The target is a phosphotransferase system protein from Eubacteriales, possibly a single domain of it.

Target sequence: MKKEIIKVELKNGLEATPAAMLVQVASTYDSKIYLQSEDGTVKVNAKSIMGMMSMGLLAGENVVVTAEGNDENAAVEGIAQYLSGKDPVK

Starting nanobody, numbered sequentially along the chain: QVQLVESGGGLVQAGGSLRLACIASGRTFGIAAGAWFRQAPGKEREFVAAIIVSNGRIYYGESVKGRFTISRDNAKNTVYLQMNRLKPEDTAVYFCAALVLIPDSSGGYEAEEFWGQGTQVTVSS

Predicted structure:
Amino acid sequence: MKKEIIKVELKNGLEATPAAMLVQVASTYDSKIYLQSEDGTVKVNAKSIMGMMSMGLLAGENVVVTAEGNDENAAVEGIAQYLSGKDPVK
Amino acid sequence: QVQLVESGGGLVQAGGSLRLACIASGRTFGIAAGAWFRQAPGKEREFVAAIIVSNGRIYYGESVKGRFTISRDNAKNTVYLQMNRLKPEDTAVYFCAALVLIPDSSGGYEAEEFWGQGTQVTVSS
């Protein structure tokens, strides 16, 4: 299991379009991927568009990303790159 | 356990209005998010609208923006979709979905997705 705390640097946070793109990025990996509020109270599947939109993450907020699977390190890195405002892999 | 029940679907003439309701019942601590999706025959399921409880944010699909309004009633665990100026292309089965907070063994919550069975909306020209 790979776990990282990632700061959301997307200009407008995780609104509908960025959330859909994050789900697309997460779905390229085989690992089980969850995002969790920093206070640890709510855990959400990163491959769920409704889940990602419900997180309500704003620019500057932290999120805990966990991945478990054969590609768990790559999965966390890919999610982290997207949340940092970098272009996702095609 | 958790049950979503849709109501308000039916047949309506183009230009008309319908109001869909989705009521969550069962063992819940509340809805974290409510959403509506739709699926027309031979097409993929399309996002229609969502409302996020924690921050009040509302999202719409591009094809319905300005015509549909999502809202909720906190006291009733109910999510509504007001559909105005309906067009024949709005014809579809409309599904409500909810993220429901379920207590976990660690004292926190896991957000689980639940879906209703769908309600038919038919817009005649």
């Amino acid at each position: 299991m790979k776990k990282e705390i990632i700061k959301v640097e997307l200009k407008n946070g995780l609104e509908a379009t960025p959330a859909a793109m994050l789900v697309q990025v997460a779905s390229t990996y085989d690992s089980k991927i969850y995002l969790q509020s920093e206070d640890g109270t709510v855990k959400v599947n990163a491959k769920s568009i409704m889940g990602m939109m419900s997180m309500g993450l704003l620019a500057g907020e932290n999120v805990v990303v966990t991945a478990e699977g054969n590609d768990e390190n790559a999965a966390v890195e890919g999610i982290a790159q997207y949340l940092s405002g970098k272009d996702p892999v095609k | 356990q958790v049950q979503l029940v849709e109501s308000g679907g039916g047949l309506v003439q183009a230009g008309g209005s319908l109001r869909l309701a989705c009521i969550a019942s069962g063992r819940t601590f509340g809805i974290a998010a409510g959403a509506w999706f739709r699926q027309a025959p031979g097409k993929e399921r399309e996002f229609v609208a969502a409302i996020i409880v924690s921050n009040g944010r509302i999202y719409y699909g591009e094809s319905v923006k300005g015509r549909f309004t999502i809202s909720r009633d906190n006291a009733k665990n109910t999510v509504y979709l007001q559909m105005n100026r309906l067009k024949p292309e709005d014809t579809a089965v409309y599904f409500c979905a909810a993220l429901v907070l379920i207590p976990d063994s660690s004292g926190g919550y896991e957000a689980e997705e639940f879906w209703g069975q769908g309600t038919q909306v038919t817009v005649s020209s």

All structures and binding changes described here come from computational prediction, and none has been measured experimentally.

## Variant 1: I58L

The starting nanobody is the first reference, and the model cannot place it reliably on the target. I58L swaps a CDR2 isoleucine, with no assignable partner, for its isomer. The predicted effect is neutral, and the reference stays. The placement is still uncertain, so this says little about the position.

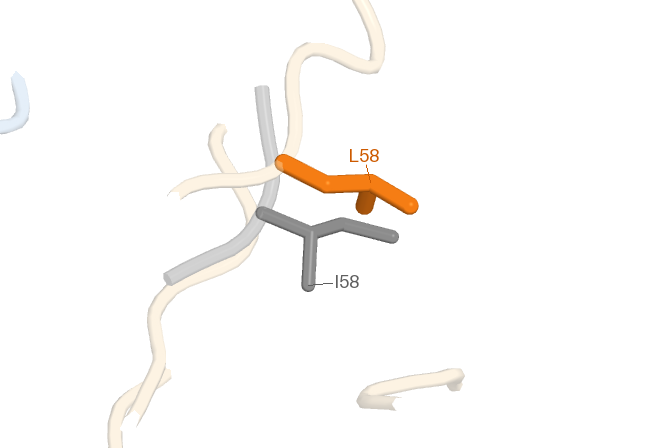
Binder mutation I58L, with no target residue close enough to draw; close-ups show old side chains in gray, new ones in orange and target residues in blue. Here and below, any dashes link polar atoms that lie close in one sampled model; the text goes by what most predictions agree on, which may be fewer bonds.

## Variant 2: I52V, E113T

I52V shortens a hydrophobic side chain in CDR2, and E113T removes a charge from CDR3. Neither original residue has contacts that can be trusted. The pair ranks lower and is dropped. With both complexes poorly defined, no structural reason can be given.

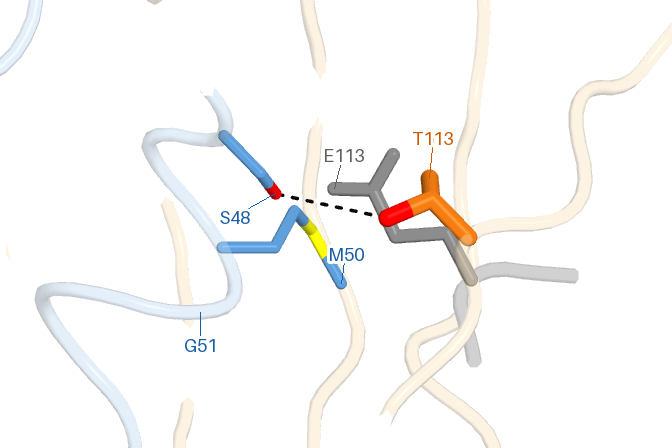
Binder mutation E113T with target S48, M50 and G51.

## Variant 3: A98F

A98F puts an aromatic ring in place of a CDR3 alanine that has no established contacts. The variant is predicted to bind better and becomes the reference. A defined complex now emerges, in which F98 only grazes target M50. So light a contact hardly explains the gain, and the ring may act indirectly, through the shape of the loop.

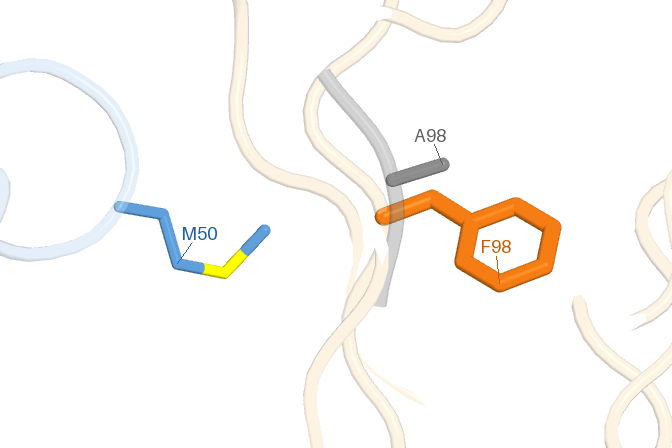
Binder mutation A98F with target M50.

## Variant 4: S54R, Y59M

Both mutations lie in CDR2. Binder S54 lightly touches the target's own S54, while binder Y59 rests against target A16 and M53. The combination is computed to be unfavorable and is discarded. The model loses its settled placement, so contacts cannot show whether the long, charged arginine, the loss of the ring or both are responsible.

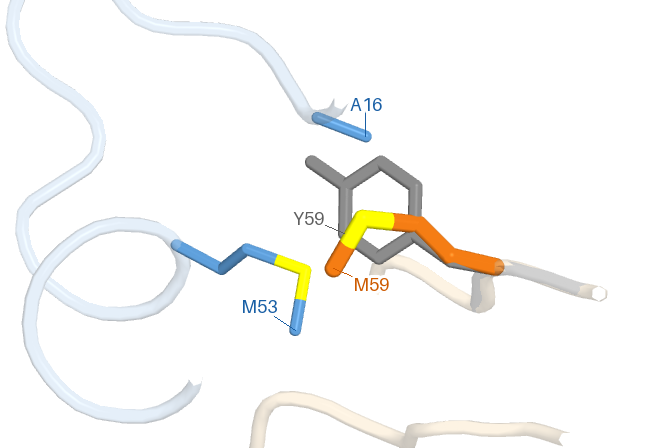
Binder mutation Y59M, laid onto the reference pose, with target A16 and M53.

## Variant 5: A111G, E113D

Two CDR3 side chains are trimmed. Binder A111 forms a backbone hydrogen bond with the backbone of target K43, and binder E113 hydrogen-bonds to target S48. The ranking is essentially unchanged, and the reference stays.

Both interactions survive, which probably explains the tolerance: glycine offers the same backbone groups, and aspartate keeps the carboxylate. D113 also meets target M50, while framework F37 loses it.

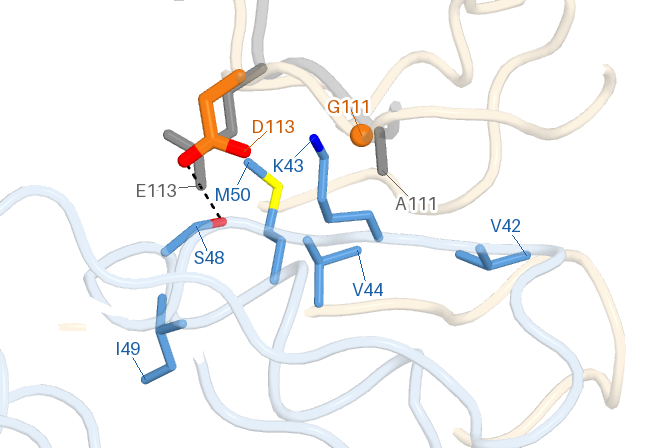
Binder mutations E113D and A111G with target V42, K43, V44, S48, I49 and M50.

## Variant 6: S54R, A111G

This variant pairs two mutations already seen. Binder S54 skims target S54, and binder A111 pairs with the backbone of target K43. The predicted effect is positive, and both are carried forward.

R54 forms a salt bridge with target E61 and hydrogen-bonds to the backbone of target M55 and G56, using a reach and charge that serine lacks. G111 keeps its backbone bond. Binder A33, F47 and N55 gain contacts, while F37 leaves target M50 and Y59 leaves target M53. Arginine is the likelier contributor, but it is not isolated, and variant 4 suggests that its value depends on context.

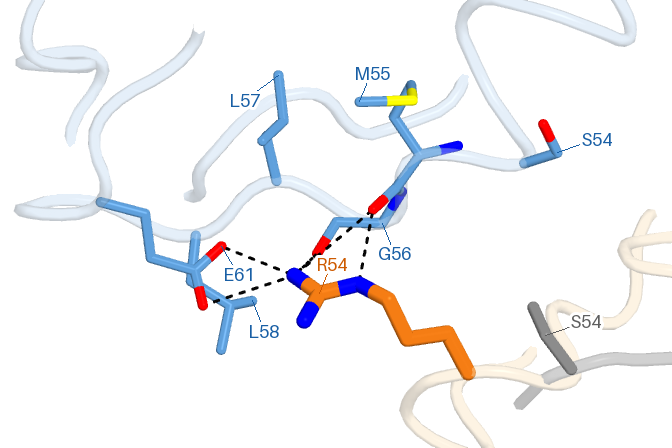
Binder mutation S54R with target S54, M55, G56, L57, L58 and E61.

## Variant 7: A32Q, A33V, G108T, Y109N

In CDR1, A32 brushes target S54 and A33 sits against it. In CDR3, G108 is at the edge of target T41, and Y109 pairs with the backbone of target T41 and K43. The four mutations together rank lower and are not kept.

V33 extends to target M50, T108 bonds to the backbone of target G40, and N109 preserves the pairing, but Q32 finds no lasting partner. Meanwhile binder F47 loses target A16, I52 loses target S54, and R54 loses target G56. The larger CDR1 residues may displace their neighbors, offsetting the new bonds.

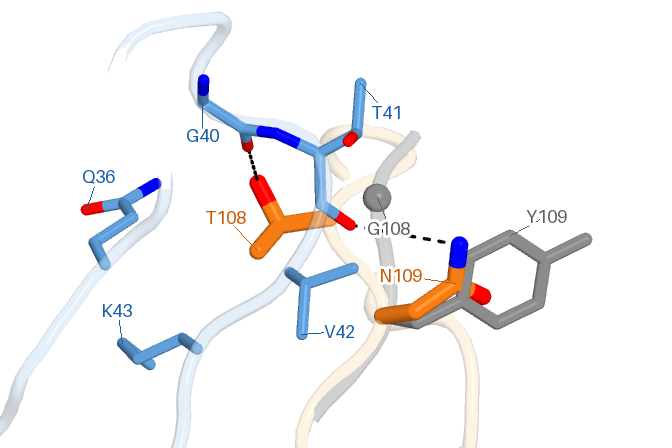
Binder mutations Y109N and G108T with target Q36, G40, T41, V42 and K43.

## Variant 8: F29D, G30S, A32R, F98A

CDR1 residues F29 and G30 have no persistent target contact. Binder A32 lies just within reach of target S54, as does binder F98 of target M50. This set is predicted to bind worse, leaving the reference in place.

R32 leans on target S54 and bonds to its backbone, while the other three positions keep much the same contacts. However, binder A50 and I52 both lose target M53, and R54 loses its bond to target M55. Loosened CDR2 packing may outweigh the gains, though no single mutation can be blamed.

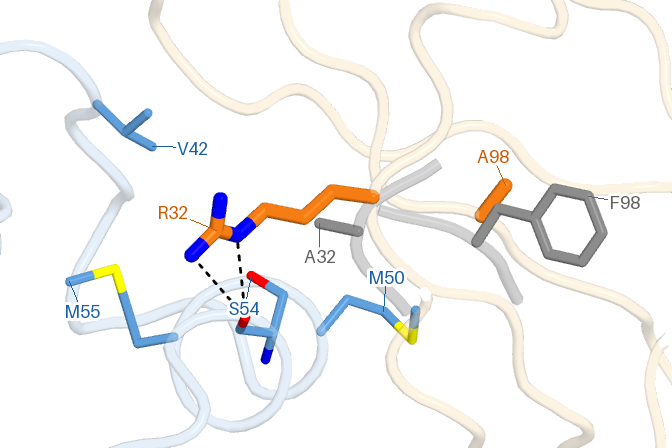
Binder mutations A32R and F98A with target V42, M50, S54 and M55.

## Variant 9: A33G, Y59M

A33G removes a CDR1 methyl group that contacts target S54. Y59M replaces a CDR2 ring that, in this reference, lies only against target E15. The pair is computed to be favorable and becomes the reference.

M59 spans target E15, A16 and M53, and G33 lightly touches target M50 and S54. Binder R57 gains target E15 and a bond to the backbone of target N12. Flexible methionine may fit this patch well once glycine makes room nearby. Since Y59M was also part of variant 4, any benefit probably depends on the accompanying residues.

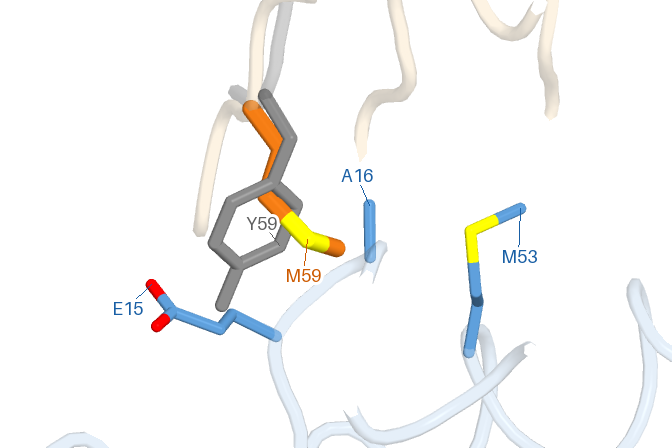
Binder mutation Y59M with target E15, A16 and M53.

## Variant 10: F98A

F98A alone returns a CDR3 position to alanine, removing a ring that has only marginal contact with target M50. The predicted effect is negligible, and the reference retains F98. Alanine makes the same faint contact. Whatever the ring supplied in variant 3 seems unnecessary now that other positions hold the interface.

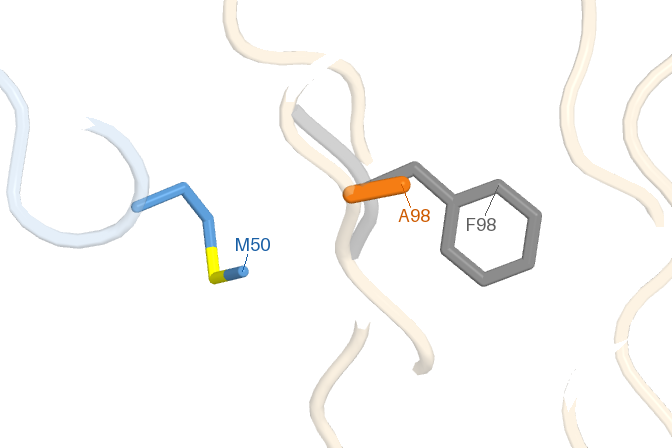
Binder mutation F98A with target M50.

## Variant 11: A35P, L101G

A35 in CDR1 rests on target M50, and L101 in CDR3 covers target V42. With proline and glycine in their places, the variant ranks far lower and is rejected.

P35 still meets target M50, but G101 has no side chain to cover the valine. Binder F37, A50 and I52 all lose target M53, as CDR2 shifts its contacts toward target G56 and L58. Proline, which restricts the backbone and lacks an amide hydrogen, may distort the binding face while glycine removes a hydrophobic anchor.

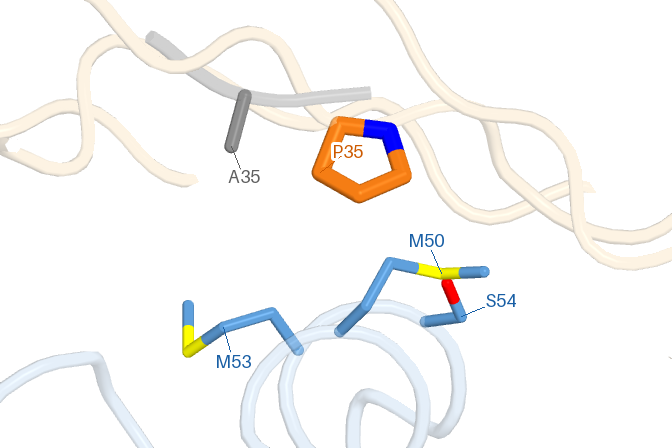
Binder mutation A35P with target M50, M53 and S54.

## Variant 12: A50Y, G111Q

Two small residues are enlarged: A50 in CDR2, which contacts target M53, and G111 in CDR3, which pairs with the backbone of target K43. The predicted effect is strongly negative, so neither is kept.

Y50 reaches target M50, M53 and S54, and Q111 reaches target V44, N45 and S48, both forming hydrogen bonds. Yet position 111 loses its backbone pairing, binder F37 leaves target I49 and M53, and R54 loses target G56. The added bulk probably pries apart a close fit, which new side-chain contacts do not repair.

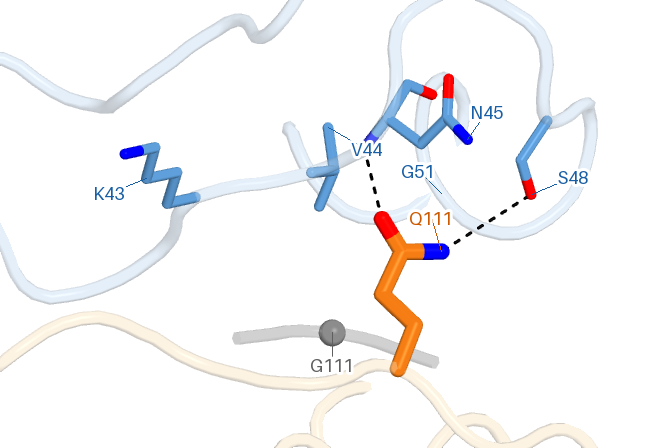
Binder mutation G111Q with target K43, V44, N45, S48 and G51.

## Variant 13: G34S, N55K, F98A, E112I

Binder G34 in CDR1 and F98 in CDR3 both graze target M50. N55 in CDR2 bonds to the backbone of target G56, and E112 in CDR3 has no regular partner. The variant is predicted to bind better, and all four mutations enter the reference.

K55 trades the hydrogen bond for contact with target L58, which suits the hydrocarbon stem of lysine. Binder E110 now lies against target K43. S34 and A98 remain marginal, and I112 stays off the target. F98A alone was neutral, so the gain probably comes from among the other three.

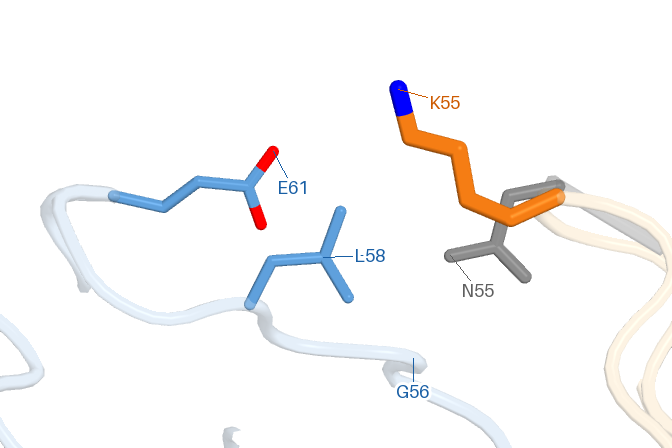
Binder mutation N55K with target G56, L58 and E61.

## Variant 14: G33A, E113D

G33 in CDR1 lightly touches target M50 and S54. E113 in CDR3 now nestles against target S48 and M50, hydrogen-bonding to S48 and to the backbone of target I49 and M50. These conservative mutations are computed to be highly unfavorable, and the reference stands.

D113 keeps the bond to target S48 but loses the backbone bonds. A33 presses on target S54, and binder F37 and A50 lose target M53. Glutamate appears to cap the start of a target helix, where free amide groups welcome a carboxylate, and aspartate may be too short. Those bonds were absent from the reference for variant 5, which could explain the earlier tolerance. The restored methyl may also contribute.

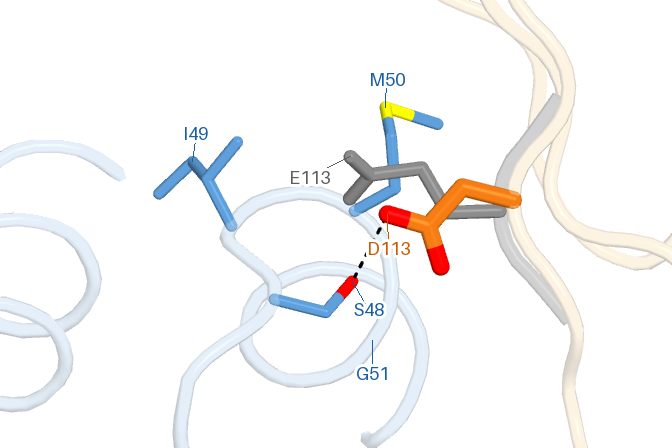
Binder mutation E113D with target S48, I49, M50 and G51.

## Variant 15: F29S

F29S exchanges a CDR1 ring that makes no sustained target contact for a small polar group. The variant ranks about level with the reference and is not adopted. Serine also stays clear of the target, consistent with a position outside the interface.

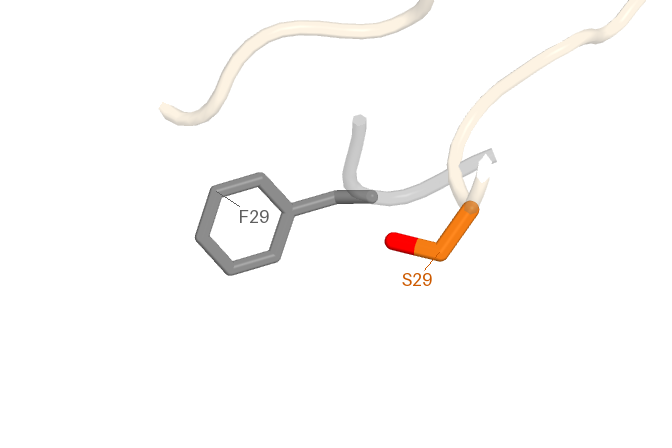
Binder mutation F29S, with the old binder laid onto the new pose and no target residue close enough to draw.

## Variant 16: S34K, L101Q, G108N, Y109F

S34 in CDR1 brushes target M50. In CDR3, L101 covers target V42, G108 skims target T41, and Y109 pairs with the backbone of target T41 and K43. This set is predicted to bind much worse and is dropped.

Q101 gives up target V42 for a bond to the backbone of target T41. K34 stays marginal, N108 loses contact, and F109 no longer pairs with the target backbone. Binder F37 and A50 also lose target M53. Asparagine kept the pairing at position 109 in variant 7, so the loss likely reflects a displaced loop more than a need for tyrosine.

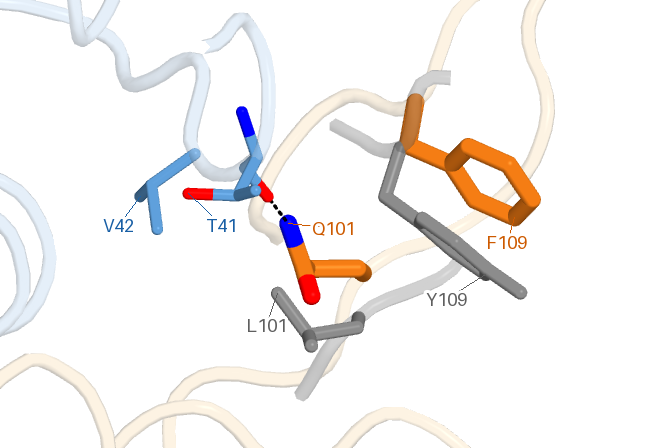
Binder mutations L101Q and Y109F with target T41 and V42.

## What the predictions favor

Variant 13 is the best design overall, ranking far above the start with a confidently modelled interface. It carries A33G, G34S, S54R, N55K, Y59M, A111G and E112I.

Final sequence: QVQLVESGGGLVQAGGSLRLACIASGRTFGIAGSAWFRQAPGKEREFVAAIIVRKGRIMYGESVKGRFTISRDNAKNTVYLQMNRLKPEDTAVYFCAALVLIPDSSGGYEGIEFWGQGTQVTVSS

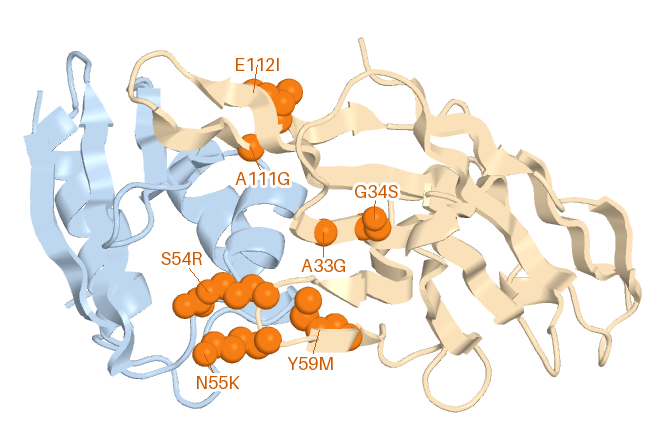
The final complex, with the target in pale blue, the binder in pale orange and side chains that differ from the start as orange spheres.

The predictions favor close hydrophobic cover of the target's I49, M50 and M53, supplied by binder A35, F37, F47, A50, I52, M59, A97 and L99. Small residues at binder positions 33, 35 and 50 appear to leave room for this fit. Every large drop includes loss of the contact between binder F37 and target M53.

In CDR3, they favor leucine at 101 over target V42, backbone pairing from 109 and 111 to target T41 and K43, and glutamate at 113 to cap the helix after target S48. In CDR2, long basic side chains suit the rim: R54 reaches target E61, K55 lies on target L58, and R57 meets target N12 and E15.

Most of these preferences are inferred from combined mutations. They argue against bulk at binder positions 50 and 111, proline at 35, a glycine or polar residue at 101, a shorter acid at 113, and new hydrogen bonds gained at the expense of packing around target M53.